# Interface mutations in an antibody Fv designed against a molybdopterin synthase sulfur carrier

The target is the sulfur carrier subunit of molybdopterin synthase from Actinomycetes. The site combines its glycine-tipped C-terminal tail with a neighbouring hydrophobic patch, bordered by charged side chains.

Target sequence: MITVRYFAGARDAAGTETETVDTGTLGTLTEQIVAAHPTLADVLPRCSVLADGIRVHDPATPLSPGSTVDVLPPFAGG

Starting Fv: VH: QITLKESGPTLVKPTQTLTLTCTVSGFSLTDYDVNWIRQPPGKALEWLGVILISGRTRYNAAFMSRLTITKDNSKNQVVLTMNNMDPVDTATYYCARNFYPDEGEDDYYWGQGTLVTVSS VL: DIQMTQSPSSLSASVGDRVTITCKASQDIRGLLAWYQQKPGKAPKLLIYDATSRRTGVPDRFSGSGYGTDFTFTISSLQPEDIATYFCQQNLDYPATFGQGTKLEIK

Predicted structure:
Amino acid sequence: MITVRYFAGARDAAGTETETVDTGTLGTLTEQIVAAHPTLADVLPRCSVLADGIRVHDPATPLSPGSTVDVLPPFAGG
Amino acid sequence: QITLKESGPTLVKPTQTLTLTCTVSGFSLTDYDVNWIRQPPGKALEWLGVILISGRTRYNAAFMSRLTITKDNSKNQVVLTMNNMDPVDTATYYCARNFYPDEGEDDYYWGQGTLVTVSS
Amino acid sequence: DIQMTQSPSSLSASVGDRVTITCKASQDIRGLLAWYQQKPGKAPKLLIYDATSRRTGVPDRFSGSGYGTDFTFTISSLQPEDIATYFCQQNLDYPATFGQGTKLEIK
């Protein structure tokens, strides 16, 4: 199981701060959370995803059992 | 080339409403959120709020009672409205696009800023 | 709100010196910290994101470190063009919050 935490605009879109999902890849995690929270479909393409504090981008990236995933929309300019 | 530019009055009187326009170029407001940030002279930056690609907004609780952010995607404009201005609101106001590390862009994502003075 | 406490508030150093600036977050922000450079009359310029990652085109004398609550920004060999105010920003959650800044001057 993977713990997912939502921050800022992603928390608003998910309607919860945290949840657990099945172990898999970034792609399967994305599918699971969008299925559970359809409003994430509009927000998630612009979010950063951290797996245990490290940014992950490739949908094929494996996510280890017991990992924490942070879903972070961008909210400051650079 | 990405640019943001703030425009509007540089002097307002106490109790008046400030309206600033951020005009963007080089990207679409349907693809990126835009933030408003201000900096009082010699002080720290303060985040005011954001308008998301969806048009939804989030505001800093300290300002939310008098702050409104809107946008017009077709005009490439984001508008800040702040009611009941006070001399303590004197600051340089910036609009800023979020940074995305994977895009590899080398341009500024902040506007140049505009100084707004609030005085009698 | 997540508060960012930055030190020192001002600093004077010579060309070639190593400069260190710190930020402390009031709660765990993972590695979601940015460092900005701001020259007088100019908008802030992002130098470091994710606590340690240099933005493209930023000289390698600029570096960042830290995770959780304690973060450090370092200029390994100060150059004349590095005169600016430097500040940190957390990117974990709303509202985005900033350190009060460190004004860097060259002797």

Nothing here comes from an assay: both structures and effects on binding are model predictions. Binder residues carry the prefix VH or VL, and unprefixed residues belong to the target. Numbering runs sequentially along each chain, not by an antibody scheme. Each candidate is built on, and compared with, the template, meaning the best design so far.

## 1. VH N98G and VL L92F

VH N98, in CDR-H3, rests against P74 and F75 of the tail, while VL L92, in CDR-L3, meets F7. Mutating both is predicted to be damaging, and the starting Fv remains the template. The complex is too uncertain to show why.

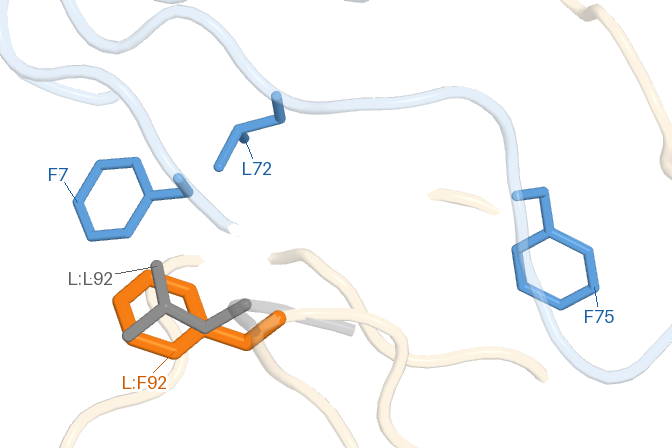
VL L92F near F7, L72 and F75, with the old side chain gray, the new one orange and target residues blue. The close-ups each come from a single predicted structure, whose polar contacts are dashed; the discussion ignores those that don't recur across predictions.

## 2. VH D102I and VL L92Y

Isoleucine replaces VH D102, a CDR-H3 residue with no lasting target contact, and tyrosine replaces the leucine against F7. The prediction is that this pair is damaging. No reliable binding geometry emerges, so crowding beside F7 is only a possibility.

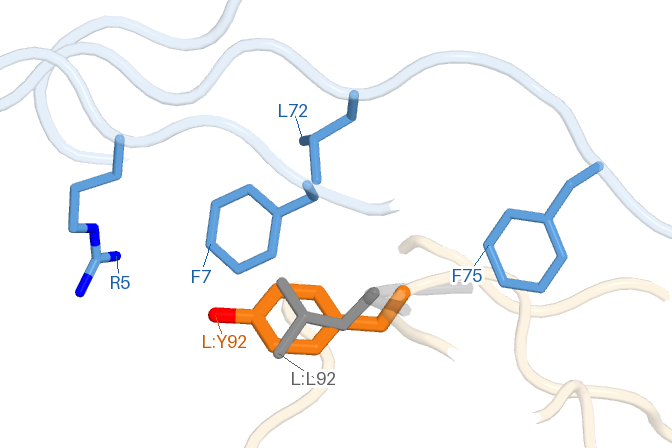
VL L92Y with R5, F7, L72 and F75.

## 3. VH Y32R and VL D93N

VH Y32, in CDR-H1, lies against R46. VL D93 forms a salt bridge with R11 and a hydrogen bond to the A8 backbone. These mutations are predicted to be damaging. Their contacts are unresolved, but adding positive charge and removing negative charge near target arginines plausibly worsens the electrostatics.

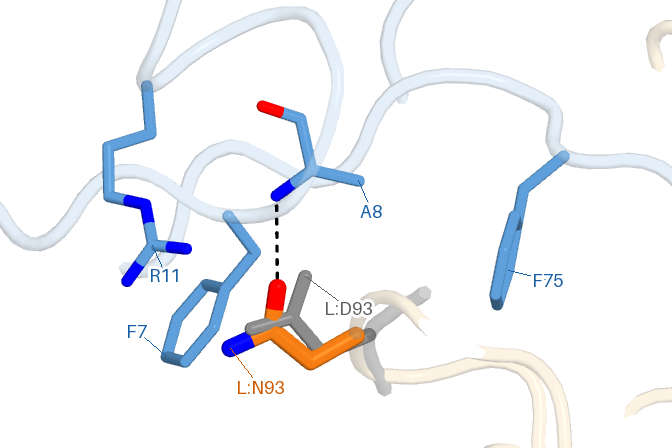
VL D93N beside F7, A8 and R11.

## 4. VH Y32L and VH N35H

Both mutations fall in CDR-H1, replacing the ring against R46 and an asparagine that grazes A76 and G77. Together they are expected to be damaging. The Fv cannot be placed dependably, leaving the cause open.

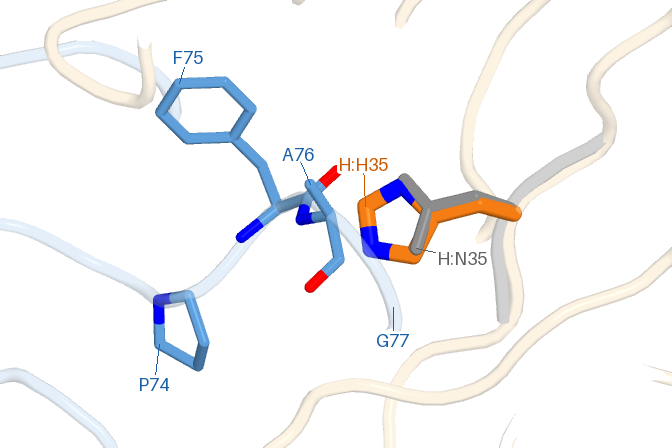
VH N35H, overlaid on the template's pose, near P74, F75, A76 and G77.

## 5. VH I53V and VL R30K

VH I53, in CDR-H2, only brushes D42. VL R30, in CDR-L1, pairs with D70 but sits near the similarly charged R5. Although conservative, the mutations are predicted to be damaging, with no trustworthy structure to explain the loss.

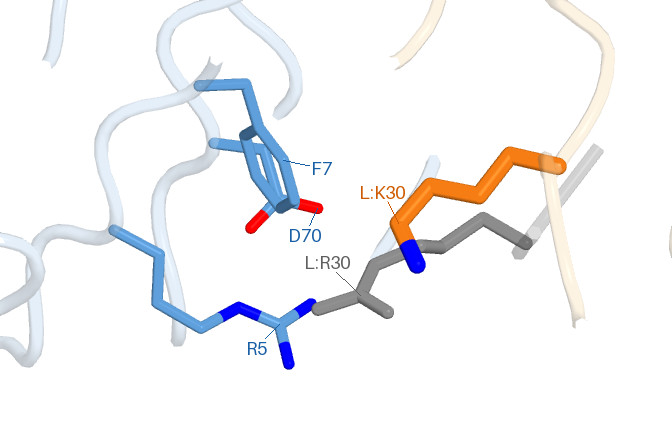
VL R30K with R5, F7 and D70.

## 6. VH N98F and VL L92Y

Aromatic rings replace the asparagine against P74 and F75 and the leucine against F7. The computed effect is damaging, and the binding mode is uncertain. Every aromatic tried at VL 92 accompanies a loss, which suggests limited room, although each comes with another mutation.

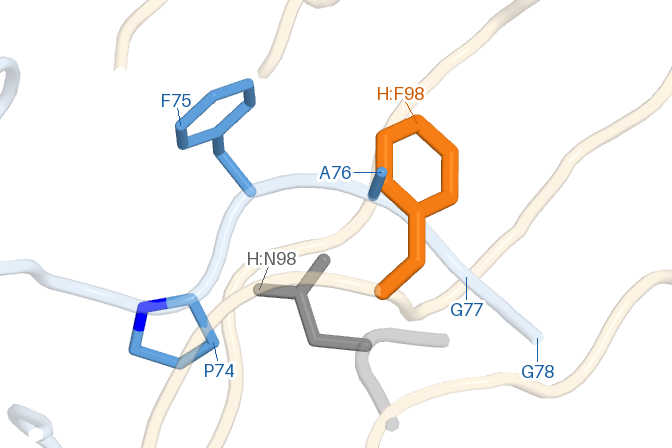
VH N98F, overlaid on the template's pose, beside the tail from P74 to G78.

## 7. VL N91G and VL Y94R

In CDR-L3, VL N91 contacts F75, and VL Y94 covers A8, G9 and F75. This pair is predicted to be strongly advantageous, and the candidate becomes the template.

The Fv shifts on the target. VL G91 scarcely meets F75, while VL R94 keeps the A8 contact, forms a salt bridge with D12 and hydrogen-bonds to the G78 backbone, despite lying near R11. VH L52 now reaches G78 and VH D102 bonds to S48, although VH N98 releases F75 and VH W110 releases G77. Glycine may allow the rearrangement and arginine may stabilize it, but their contributions cannot be separated.

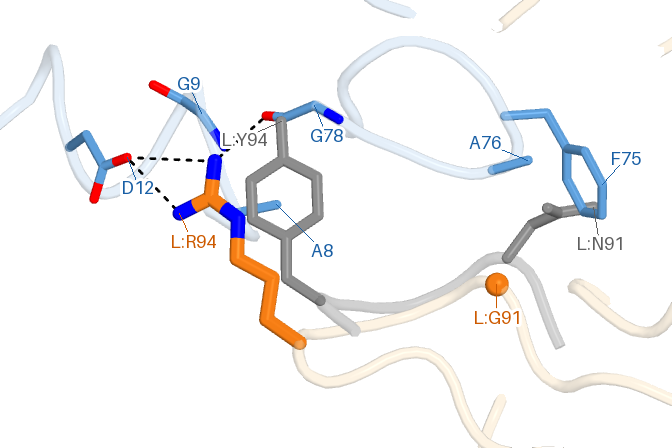
VL N91G and VL Y94R with A8, D12, F75 and G78.

## 8. VH D102L and VL R30A

In the new template, VH D102 hydrogen-bonds to S48, touches H57 and pairs with R55. VL R30 still bridges to D70. Substituting both is predicted to be severely damaging. VH L102 contacts only R46, while VL A30 settles against F7 and L72. A likely cost is the lost polar network around S48, which leucine cannot supply.

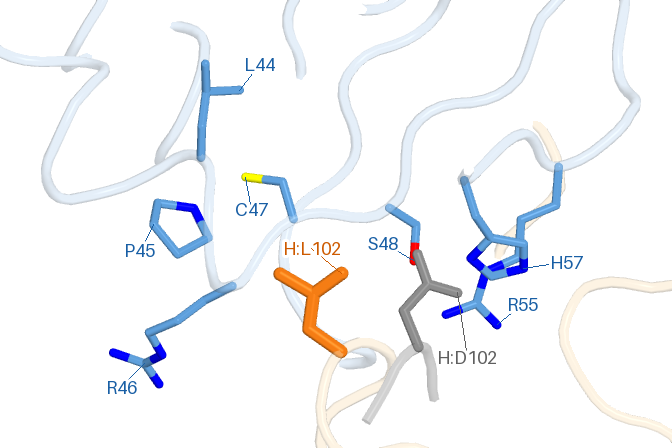
VH D102L among R46, S48, R55 and H57.

## 9. VH Y32W and VH P101A

VH Y32 now only skims R46, and VH P101 lightly touches R55 and F75. The candidate's mutations are predicted to be highly damaging. No credible complex is obtained. Proline may shape CDR-H3, or tryptophan may be too large, but the light contacts do not explain the result.

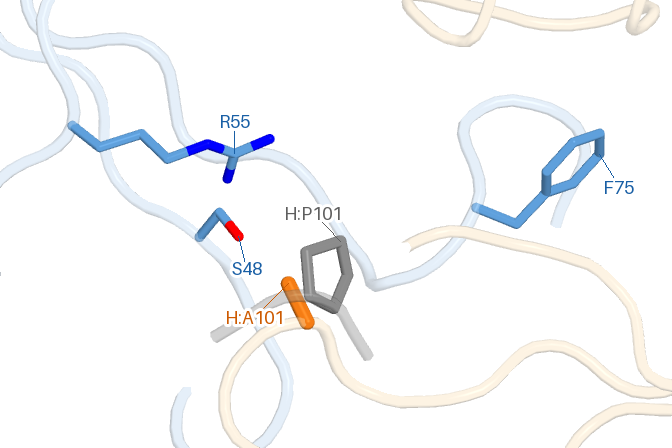
VH P101A near S48, R55 and F75.

## 10. VH Y100M and VL R94N

VH Y100 lies against R46 and P74 and hydrogen-bonds to R46, while VL R94 engages A8, D12 and G78. A heavily damaging effect is predicted. VH M100 retains only P74 and VL N94 only A8, and the backbone bond between VH F99 and F75 disappears. Losing polar anchors on both chains probably outweighs a new salt bridge from VH D33 to R46.

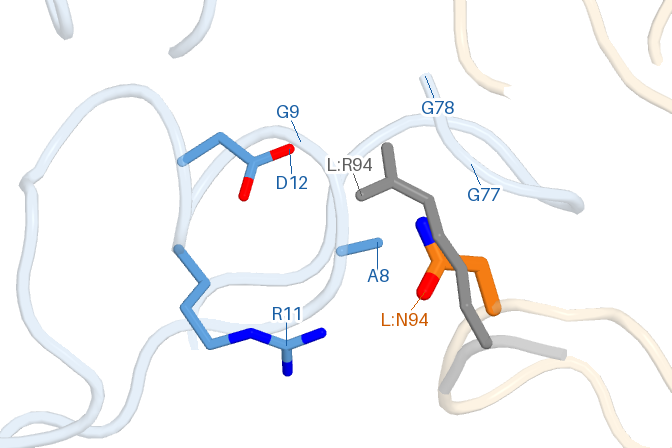
VL R94N with A8, R11, D12 and G78.

## 11. VH Y100F and VL L92E

This candidate removes the hydroxyl from the tyrosine bonded to R46 and puts a carboxylate in place of the leucine against F7. The combination is expected to be very damaging. Its geometry is unsettled, but a lost hydrogen bond or a charge on a hydrophobic surface could each be costly.

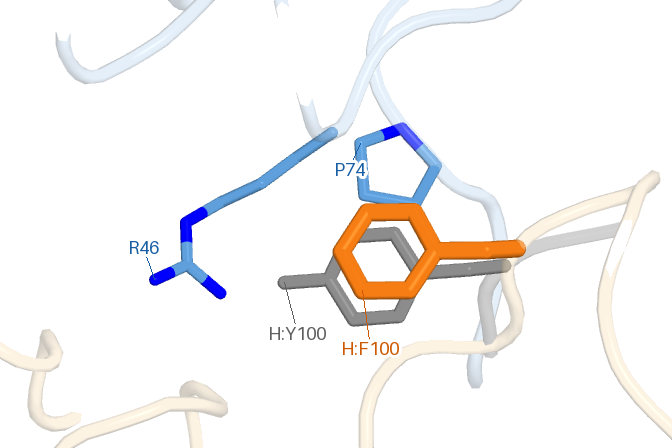
VH Y100F beside R46 and P74.

## 12. VH N35Y and VH Y100W

Larger side chains replace VH N35, now hydrogen-bonded to the A76 backbone, and VH Y100, which holds R46 and P74. The predicted outcome is severely damaging. Without a dependable structure, crowding and lost hydrogen bonds remain conjectures.

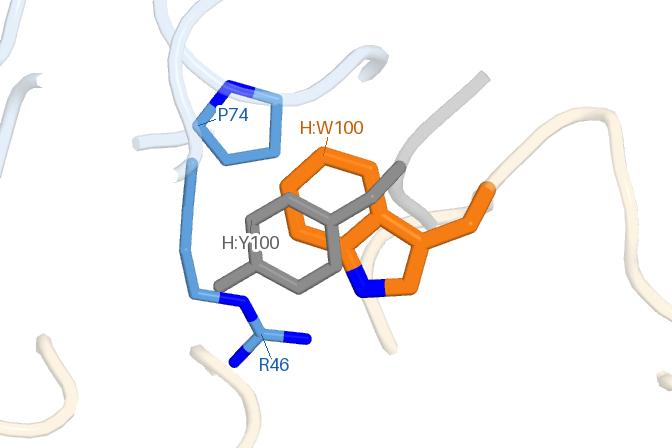
VH Y100W, overlaid on the template's pose, with R46 and P74.

## 13. VH D31E and VH Y100W

Both original residues hydrogen-bond to R46, VH D31 through its backbone. Changing them is predicted to be strongly damaging. VH E31 makes no persistent contact, and VH W100 keeps P74 but loses R46. Packing on S48, F75 and G78 also diminishes. As with methionine, contact with P74 alone seems a poor substitute for the tyrosine's combined packing and bonding.

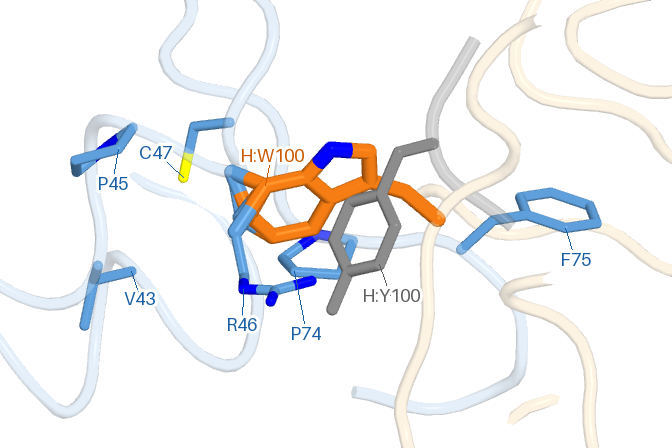
VH Y100W near R46, C47, P74 and F75.

## 14. VH D102E and VL A96F

VH D102, which engages S48, R55 and H57, grows by a methylene group. VL A96, a CDR-L3 residue without a stable contact in this template, gains a ring. The pair is predicted to be advantageous and is carried forward.

VH E102 keeps the R55 salt bridge and hydrogen-bonds to S48 and H57, while VL F96 lies against A76 and G78. A backbone bond forms between VL G91 and A76 as that between VH F99 and F75 is lost. The longer acid may reach its partners better, and the ring may fill space beside the tail's small residues.

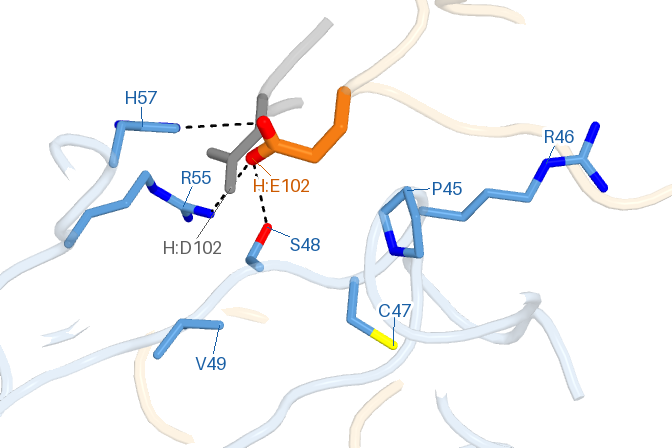
VH D102E among R46, S48, R55 and H57.

## 15. VL R30F and VL R94Y

VL R30 touches L50 and pairs with D70 near R5. VL R94 contacts A8 and G78 and pairs with D12 near R11. Exchanging both for aromatics is predicted to be advantageous, giving a new template.

VL F30 spreads across F7, L50, D70 and L72. The restored VL Y94 rests on A8 and hydrogen-bonds to D12 and the G9 backbone. Broader packing and relief of charge repulsion plausibly repay the lost salt bridges. Arginine at VL 94 thus appears dispensable in this background.

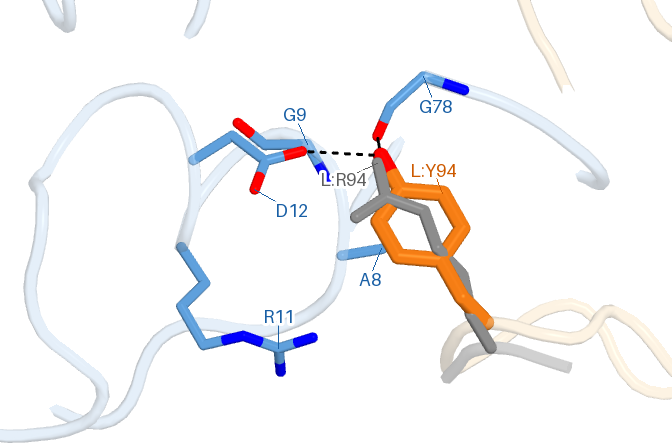
VL R94Y with A8, G9, R11 and D12.

## 16. VL F30Y and VL Y94A

A hydroxyl is added to the ring covering F7, L50, D70 and L72, and the tyrosine engaging A8, G9 and D12 is cut back to alanine. These mutations are computed to be highly damaging. The new contacts cannot be assigned. Alanine presumably forfeits the tyrosine's bonds, so the hydroxyl's own effect is unknown.

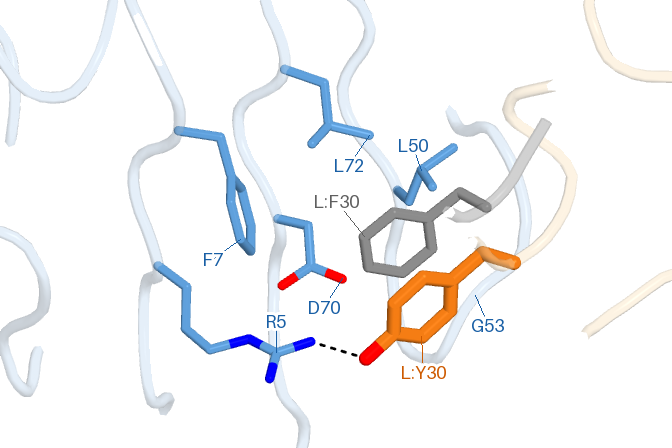
VL F30Y near F7, L50, D70 and L72.

## 17. VH E103D and VL F96A

VH E103, in CDR-H3, forms a salt bridge with R46, and VL F96 now contacts A8, A76 and G77. Shortening both is predicted to be damaging. VH D103 hardly reaches R46, VL A96 loses its hold on the target, and hydrogen bonds from VH Y100 to R46 and VH E102 to S48 vanish. Reach probably matters at one or both positions.

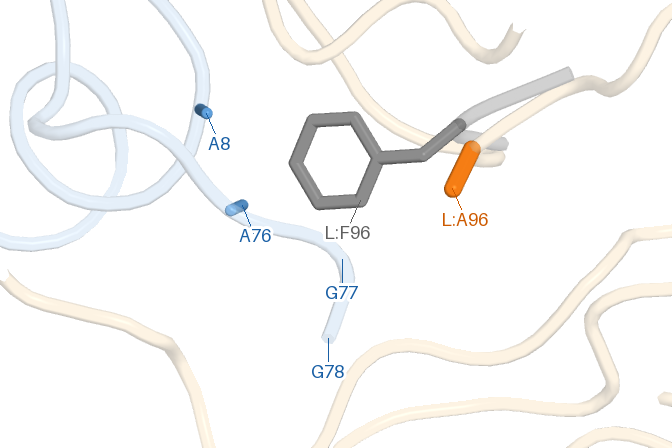
VL F96A with A8, A76, G77 and G78.

## 18. VH N98W and VL F30M

VH N98 grazes the tail from P74 to G77, while VL F30 covers the patch around F7. The pair is predicted to be severely damaging. VH W98 presses against A76 and G77, but VL M30 keeps only F7 and D70, and VL Y94 loses its bond to D12. Methionine may cover the patch too sparsely, or tryptophan may displace the tail.

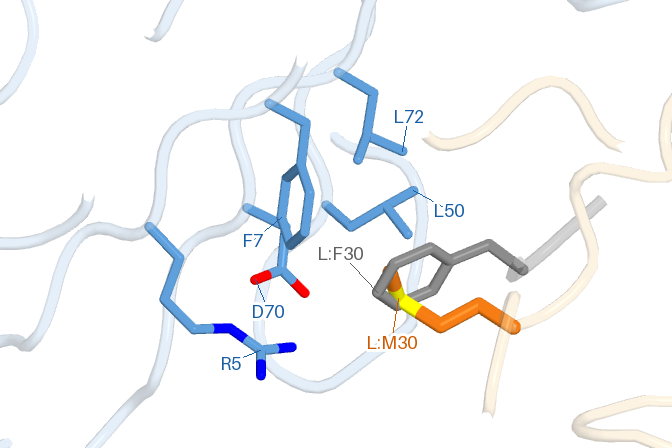
VL F30M beside F7, L50, D70 and L72.

## The final design and what the predictions favor

Candidate 15 is the best design, with a confidently modelled interface and far better predicted binding than the start. It carries VH D102E and VL R30F, N91G and A96F.

Final Fv: VH: QITLKESGPTLVKPTQTLTLTCTVSGFSLTDYDVNWIRQPPGKALEWLGVILISGRTRYNAAFMSRLTITKDNSKNQVVLTMNNMDPVDTATYYCARNFYPEEGEDDYYWGQGTLVTVSS VL: DIQMTQSPSSLSASVGDRVTITCKASQDIFGLLAWYQQKPGKAPKLLIYDATSRRTGVPDRFSGSGYGTDFTFTISSLQPEDIATYFCQQGLDYPFTFGQGTKLEIK

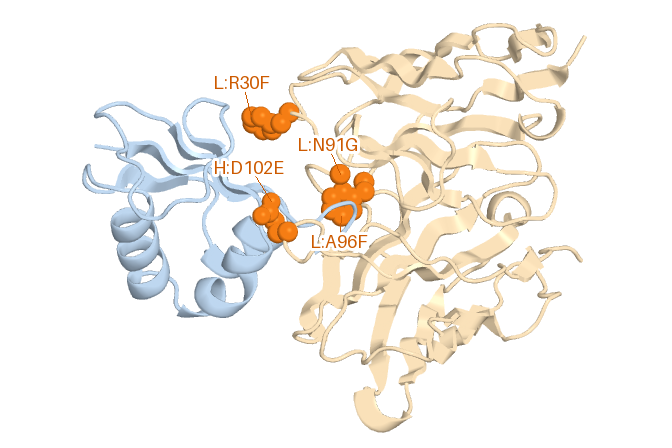
The final complex, with the target pale blue, the binder pale orange and side chains that differ from the start as orange spheres.

Because mutations come in pairs, preferences at single positions are inferences. The predictions favor hydrophobic cover for the patch of F7, L50 and L72, supplied by VL F30, VL L32 and VL L92. Along the tail, they favor glycine at VL 91 and aromatic packing from VL F96, VH F99 and VH Y108.

The polar margins call for well-placed bonding groups. VH Y100 and the long acids VH E102 and VH E103 serve R46 and S48. VL D93 pairs with R11, and VH R58 with D12, while VL 94 needs a side chain that can both rest on A8 and reach D12.

The predictions argue against replacing VH Y100, making VH 102 hydrophobic, putting aromatic or acidic residues at VL 92, adding bulk at VH 35 or VH 98, and using short side chains at VL 94 or VL 96.